Side-chain swaps in a minibinder against a Lactobacillaceae restriction endonuclease

The target is a restriction endonuclease from Lactobacillaceae, possibly just one domain of it.

Target sequence: MDRFEKMMINLLSKMGYKGPDGDAWVTQKTNDGGIDGILNQDPLGLRKVLIQVKRYEEGNNVGRQTISQFHGDLDLQGADRGVFITTSSFTKGAEMAAKTFNIKLIDGDTLTKLMIDYKVGVQVQKTYELFEIDNDFFDLIRKIIKHLI

Starting binder sequence: SRPRRRHRGTLTIYPAPALGSADDDDLELIVHAEPFDRPLPDNAEIYDEDDRLAFRLRRDRATGRSILRTPDDVPIASLPSRGGTARVSALR

Co-folded model of the target and the binder:
């Protein structure tokens, strides 16, 4: 199991998404380095969630056809819901398809926020203070300097 | 003397392994801006603990996003206007 898989499993576990005794996590590496998994929401396995993770570079976005394929996989697996996660982004076509098929989409930005919130795969290096600048004061000073030159 | 300024939030930097790379040595920086009140200001300055200018933040009117910049005004990252995260590829 590579570090990305370990990180994703740890994250989902901290969010409360783990299988009973580990059996609900039937993971399979895909040829593209992604992850497929089935998660039970209840101890008896009556409510199943299909999870797919695509590890794509920025700019390699997930399109409508990929989401439609995932919907077909939900039917074949008998899953109640699907969550599709990418490290990149979704096209607007993918977002529309996911809304139609009731599929939850998590893009790279949302994944990053979850990592921060659950403290998985990240480590604080430095925190800075952010200050709003009064533009009117600065513009006044510029006008004065221009008249002196 | 420094311009008048109002403390509006924080910026946090997290080094992390690059999500889109299988190479464990590839790093990226996660930049997280958390405003006290949303949205992020159109024009902000970001100071370190020694009161030195570390970054600038300016709203891009074409996209509506907030662009994090060096003190010399070189863009580094694009953030959501309501605050949030961006990932910046490490140069090493």
């Amino acid at each position: 199991m590579d570090r990305f898989e370990k990180m994703m499993i740890n994250l989902l576990s901290k969010m409360g998404y783990k299988g009973p005794d580990g059996d609900a996590w039937v993971t399979q590496k895909t040829n593209d380095g992604g992850i497929d998994g089935i998660l039970n929401q209840d101890p008896l396995g009556l409510r199943k969630v299909l999870i797919q993770v695509k590890r794509y570079e920025e700019g390699n976005n997930v399109g409508r056809q990929t989401i439609s394929q995932f919907h077909g996989d939900l039917d074949l697996q008998g899953a109640d819901r699907g969550v599709f996660i990418t490290t990149s982004s979704f096209t607007k076509g993918a977002e529309m398809a996911a809304k139609t098929f009731n599929i939850k989409l998590i893009d790279g930005d949302t994944l990053t926020k979850l990592m921060i919130d659950y403290k998985v795969g990240v480590q604080v290096q430095k925190t800075y203070e952010l200050f709003e600048i009064d533009n009117d004061f600065f513009d006044l000073i510029r006008k004065i300097i221009k008249h002196l030159i | 003397s420094r311009p008048r300024r109002r403390h509006r939030g924080t910026l946090t930097i997290y080094p992390a392994p690059a999500l889109g790379s299988a190479d464990d040595d590839d790093l990226e920086l996660i930049v997280h801006a958390e405003p006290f009140d949303r949205p992020l200001p159109d024009n902000a300055e970001i100071y370190d603990e020694d009161d030195r200018l570390a970054f600038r933040l300016r709203r891009d009117r074409a996209t509506g996003r907030s662009i994090l910049r060096t003190p010399d005004d070189v863009p580094i990252a694009s953030l959501p206007s309501r605050g949030g995260t961006a990932r910046v590829s490490a140069l090493r």

All structures and binding outcomes described here were predicted by computation, and none was measured in an experiment.

1. The Asn43Glu variant was predicted to bind about as strongly as the starting design. Asn43, in the binder's third strand, had made a backbone hydrogen bond with target Ile133. Glutamate lost that bond and only grazed target Phe131, Glu132, Ile133 and Asn135. The even result suggests that the bond contributed little on its own. The starting design remained the current lead.

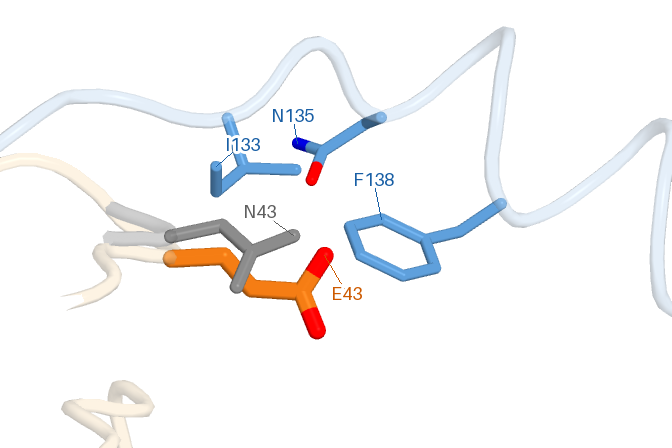
Asn43Glu beside target Ile133, Asn135 and Phe138, with the old side chain in gray, the new one in orange and the target's residues in blue. Here and below, any dashes link polar atoms that lie close in one sampled model; the text counts only contacts that most of the models share.

2. For Arg6Lys/Arg87Lys, the predicted effect on binding was unfavorable. In the binder's first strand, Arg6 had paired its backbone with target Glu132. In the seventh, Arg87 had formed a salt bridge with target Glu58 and a hydrogen bond to the backbone of target Thr87. Lysine keeps the positive charge but has less reach and fewer ways to donate hydrogen bonds. The variant could not be placed reliably on the target, so its contacts were unknown and neither swap could be singled out. Both were dropped.

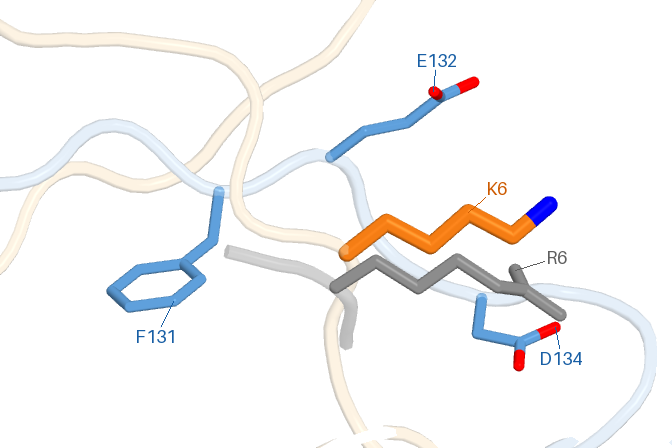
Arg6Lys with target Phe131, Glu132 and Asp134.

3. Leu11Arg/Leu40Val was a probable impairment of modelled binding. Binder Leu11, in the first strand, had hydrogen-bonded through its backbone to target Tyr128 and rested its side chain against that residue. Leu40, in a binder loop, had only brushed target Leu130. No dependable complex emerged. Putting a charge into a hydrophobic contact is a plausible cause, although the shorter valine could also have disturbed the binder's own packing. The current lead was unchanged.

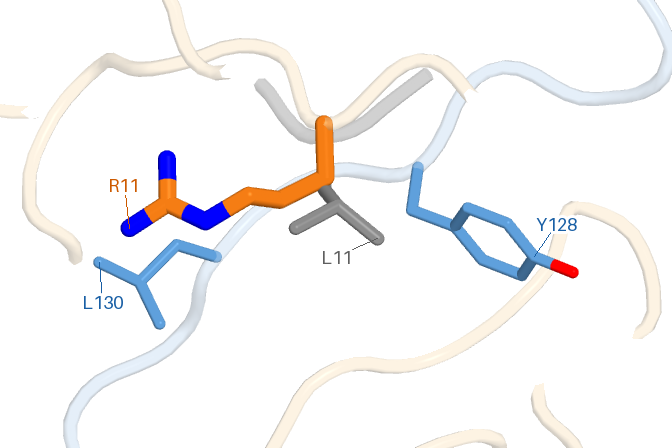
Leu11Arg with target Tyr128 and Leu130.

4. The interaction made by the His7Pro/Leu19Ala variant was predicted to lose strength against the current lead. His7, in the binder's first strand, had lain against target Glu129 and Phe131. Leu19, in the following loop, had contacted target Thr87 and Met115 while its backbone bonded to target Arg55. The new binding arrangement was uncertain, and either swap could have been responsible: proline fits poorly within a paired strand, and alanine removes most of leucine's hydrophobic surface. Neither was kept.

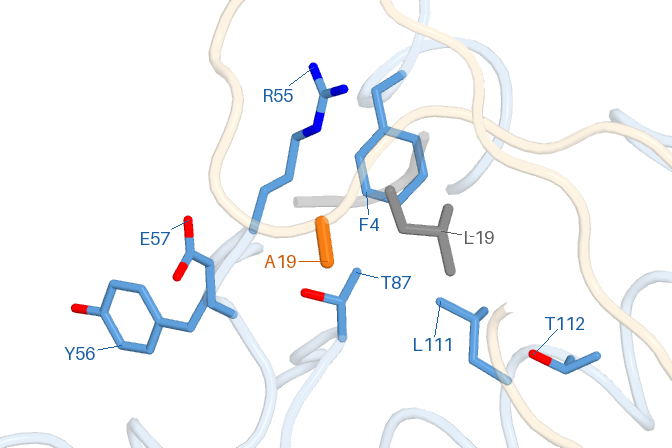
Leu19Ala with target residues including Phe4, Arg55, Thr87 and Leu111.

5. Arg8Asn/Tyr14Asp had an unfavorable effect on computed binding. Both positions lie in the binder's first strand. Arg8 had paired its backbone with target Leu130 and formed a salt bridge with target Glu132, while Tyr14 had covered target Ile116, Val122, Gln123 and Val124. Asparagine cannot make a salt bridge, and aspartate offers a small, charged group to a mostly nonpolar patch. Either change may explain the decline, but the modelled complex was too doubtful to tell. The pair was set aside.

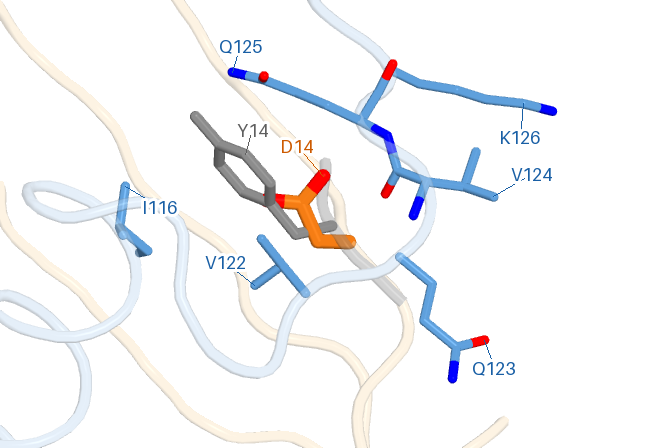
Tyr14Asp with target Ile116 and the stretch from Val122 to Lys126.

6. Tyr14Val/Pro41Arg probably impaired binding, according to the prediction. Binder Pro41, in the loop before the third strand, had sat against target Leu130 and Glu132, and arginine would make that loop less rigid. Valine at position 14 is hydrophobic and suits a strand, but is much smaller than tyrosine. Again there was no trustworthy structure to inspect. Together with the aspartate variant, this hints that the patch around target Ile116 and Val124 needs a large side chain, though each test included a second swap. The current lead stood.

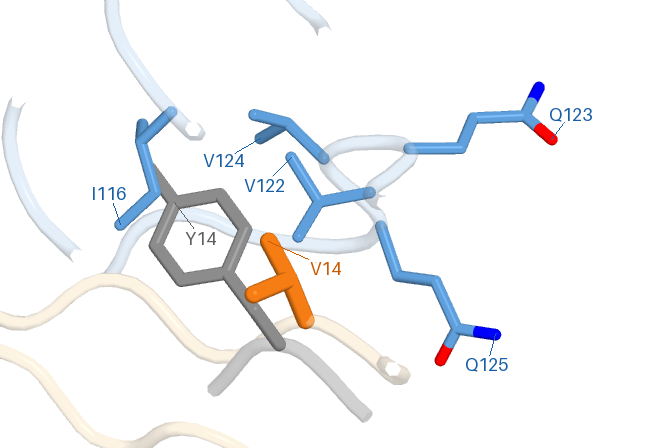
Tyr14Val with target Ile116, Val122, Gln123, Val124 and Gln125.

7. The Pro3Asn variant was expected to keep the strength of the current lead. Pro3, in the binder's N-terminal loop, had made only glancing contact with target Ile133. Asparagine found no consistent partner, while neighboring binder Arg4 gained contact with target Phe138. This peripheral position seemed to matter little, and the swap was not carried forward.

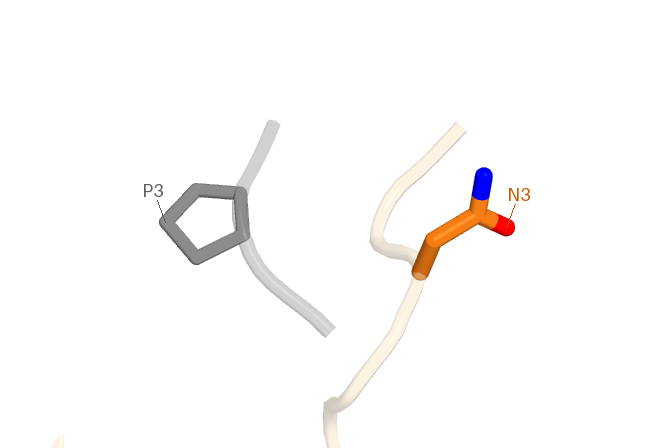
Pro3Asn, with the old binder laid onto the new pose and no target residue close enough to be drawn.

8. With Gly9Gln/Glu45Phe, the predicted effect was unfavorable for binding. Binder Gly9, in the first strand, had made a backbone hydrogen bond with target Leu130. Glu45, in the third strand, had paired with the backbone of target Phe131 and leaned on target Ile133. Phenylalanine might seem suited to those hydrophobic neighbors, but the variant had no well-defined position on the target. A side chain at position 9 may have crowded the strand pairing, or the ring at 45 may not have fitted. Both swaps were discarded.

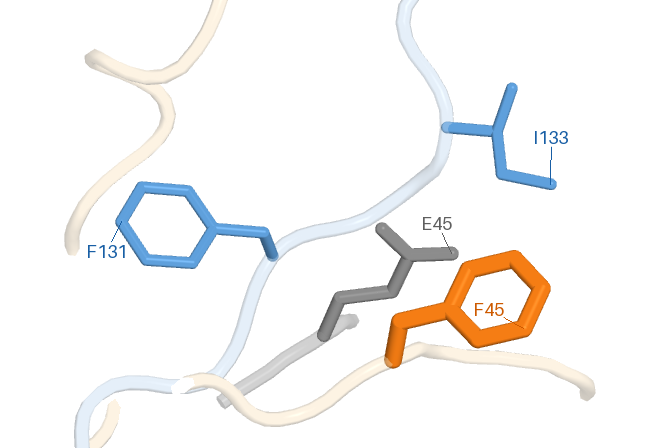
Glu45Phe with target Phe131 and Ile133.

9. Arg4Ile/Glu45Arg was a probable wash for predicted binding. In the binder's N-terminal loop, Ile4 retained the backbone bond to target Asp134 and added contact with target Phe137. Arg45 preserved both the backbone bond to target Phe131 and the contact with target Ile133. Elsewhere, binder Thr85 gained a hydrogen bond to target Thr112. These additions brought no clear benefit, and the current lead was retained. The tolerated charge reversal suggests that position 45 works through its backbone and the nonpolar stem of its side chain.

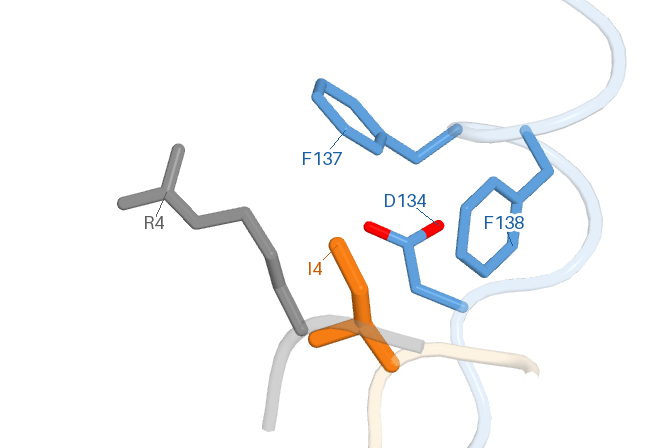
Arg4Ile with target Asp134, Phe137 and Phe138.

10. The Glu45Lys variant held its predicted strength level with the current lead. Like glutamate and arginine, lysine paired with target Phe131 and lay against target Ile133. Binder Arg4 lost its backbone bond to target Asp134, and binder Asp24 lost contact with target Arg3, at no evident cost. This single swap supported the inference that a long, flexible side chain of either charge serves at position 45. It was not adopted.

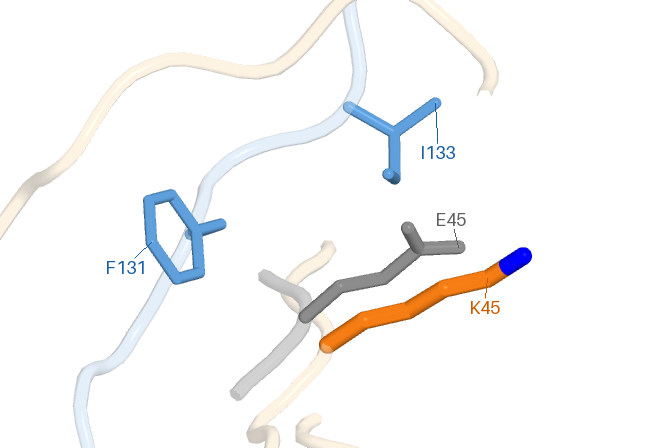
Glu45Lys with target Phe131 and Ile133.

11. The computed effect of Gly9Arg/Tyr47Asn on binding was unfavorable. Tyr47, in the binder's third strand, had paired its backbone with target Glu129 and set its ring against target Phe131. Asparagine gives up that aromatic surface, while arginine adds bulk where binder Gly9 had bonded to target Leu130. The prediction did not settle on a credible complex. Both replacements of Gly9 had now accompanied a decline, which fits a shortage of room there, but the companion swaps could also account for it. The current lead stayed.

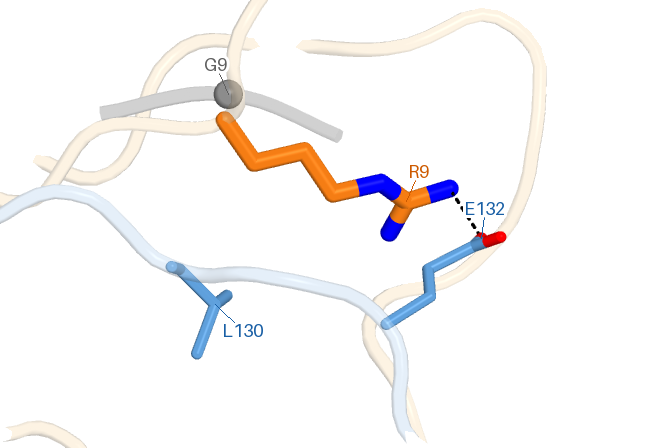
Gly9Arg with target Leu130 and Glu132.

12. His7Lys/Ile30Val was a likely impairment of modelled binding. Lysine removed the ring that binder His7 had presented to target Glu129 and Phe131. Valine shortened Ile30, which had reached target Thr112 from the binder's second strand. Although lysine could in principle pair with the glutamate, no reliable bound structure resulted. Position 7 may prefer a flat ring, which proline also lacks, or the trimmed isoleucine may have left a gap. Neither swap was kept.

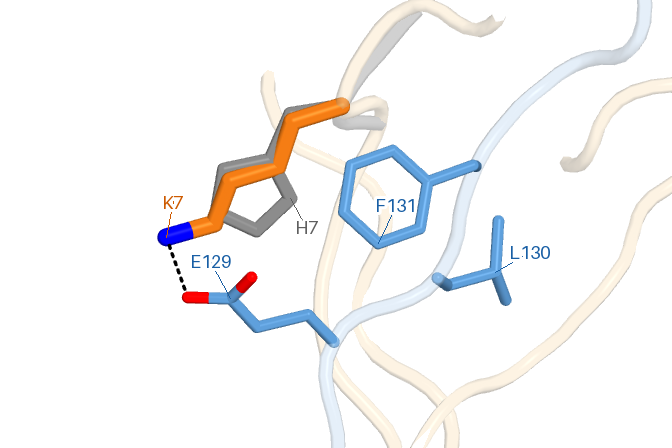
His7Lys with target Glu129, Leu130 and Phe131.

13. The interaction made by the Arg87Val variant was predicted to gain greatly in strength over the current lead. Valine gave up the salt bridge to target Glu58 and the hydrogen bond to target Thr87, and only skimmed target Thr112. Contacts also shifted at the end of the binder's first strand and in the next loop. Binder Pro17 met target Gln123, and binder Ala18 settled against target Arg3 and Met7. Meanwhile, binder Ala18 and Ser21 lost their backbone bonds to target Arg55, and binder Leu19 left target Thr87. Valine's own contact does not explain so large a gain. A short, β-branched residue may have steadied the seventh strand or let the binder seat better, which the long lysine tried earlier would not be expected to do. This variant became the current lead.

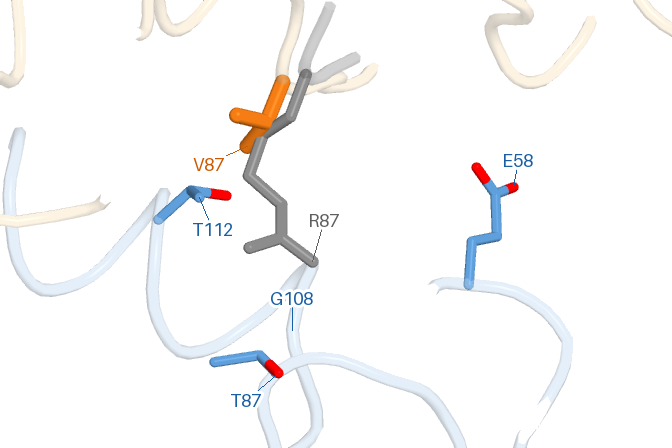
Arg87Val with target Glu58, Thr87, Gly108 and Thr112.

14. His7Tyr/Pro15Arg, added to Arg87Val, had a favorable effect on predicted binding. Binder Tyr7 kept the contacts with target Glu129 and Phe131, in line with a preference for a flat ring. Near the end of the first strand, Pro15 had by now been resting on target Gln123 and pairing with its backbone. Arg15 kept the pairing and added a side-chain hydrogen bond to that residue. In between, binder Ile13 gained a backbone bond and packing with target Gln125. Binder Thr12 moved from target Gln125 to Val124 and lost its hydrogen bond to target Thr127, with which binder Thr10 also lost contact. The larger ring or the removal of proline may have improved the fit between the strands, but their contributions could not be separated. Both swaps entered the current lead.

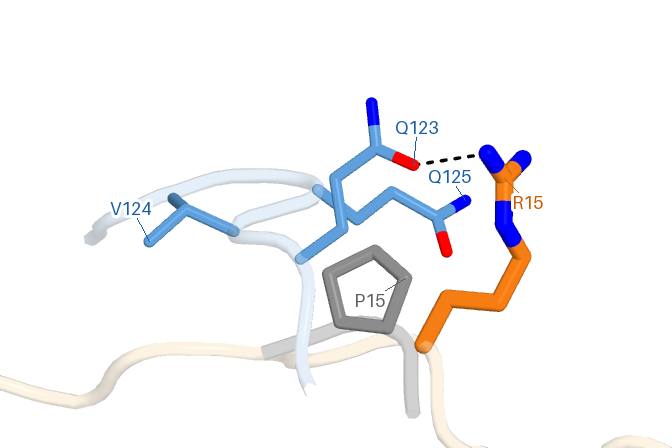
Pro15Arg with target Gln123, Val124 and Gln125.

15. His32Arg/Pro80Ser was a probable improvement in predicted binding. In the binder's second strand, Arg32 kept histidine's contact with target Ile116 and added a salt bridge to target Asp117. Arginine suits this spot on the helix, with a nonpolar stem for the isoleucine and a charged tip for the aspartate. Position 80, in the binder's sixth strand, had no lasting target contact before or after. Elsewhere, binder Tyr7 gained a hydrogen bond to target Glu129, and binder Thr12 regained its bond to target Thr127. Binder Leu11 shifted its side chain from target Tyr128 to Leu130, and binder Arg8 lost its packing and salt bridge with target Glu132. The new salt bridge is the most direct explanation, though an indirect effect of serine cannot be excluded. Both swaps were carried forward.

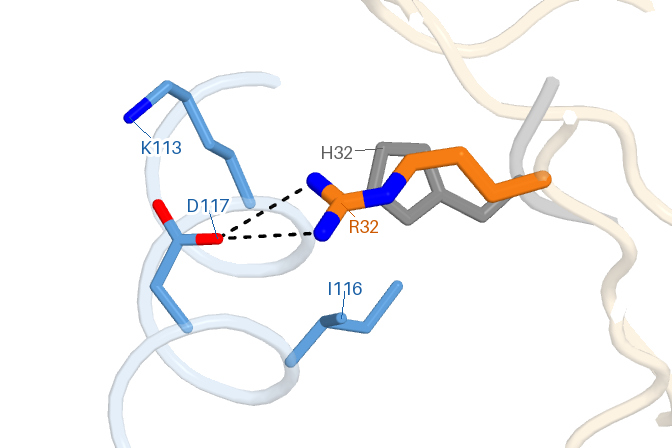
His32Arg with target Lys113, Ile116 and Asp117.

The best design overall combined His7Tyr/Pro15Arg/His32Arg/Pro80Ser/Arg87Val. It was predicted to bind far better than the starting design, with a confidently modelled interface.

Final binder sequence: SRPRRRYRGTLTIYRAPALGSADDDDLELIVRAEPFDRPLPDNAEIYDEDDRLAFRLRRDRATGRSILRTPDDVPIASLSSRGGTAVVSALR

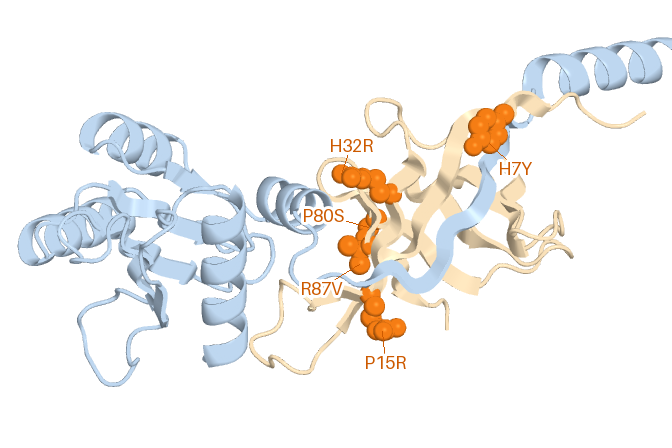
The whole final complex, with the target in pale blue, the binder in pale orange and the side chains that differ from the start as orange spheres.

The predictions favor a binder that pairs strands with the target's extended stretch from Gln123 to Asp134. Binder residues 4 to 15 run along one edge, and residues 43 to 47 meet the other. Side chains reinforce this pairing: aromatic rings at binder positions 7 and 47 against target Phe131, and hydrophobic residues at 11, 13, 46 and 55 around target Tyr128 and Leu130. Glycine at 9 is the cautious choice, while arginine at 15 can hydrogen-bond to target Gln123.

Around the target helix bearing Ile116, the predictions favor a large aromatic residue at binder position 14, full-sized hydrophobic residues at 19 and 30, and arginine at 32 to reach target Asp117. The clearest single lesson is at binder position 87, where a small valine was much preferred to arginine despite the lost salt bridge. Binder positions 3, 4 and 43 tolerated the swaps tried, and 45 accepted long side chains of either charge.

The changes to avoid appear to be proline or lysine at binder position 7, bulk at 9, charge at 11, and smaller side chains at 14, 19 or 47. Each of these warnings comes from paired swaps, so they are less certain than the predicted preference for valine at 87.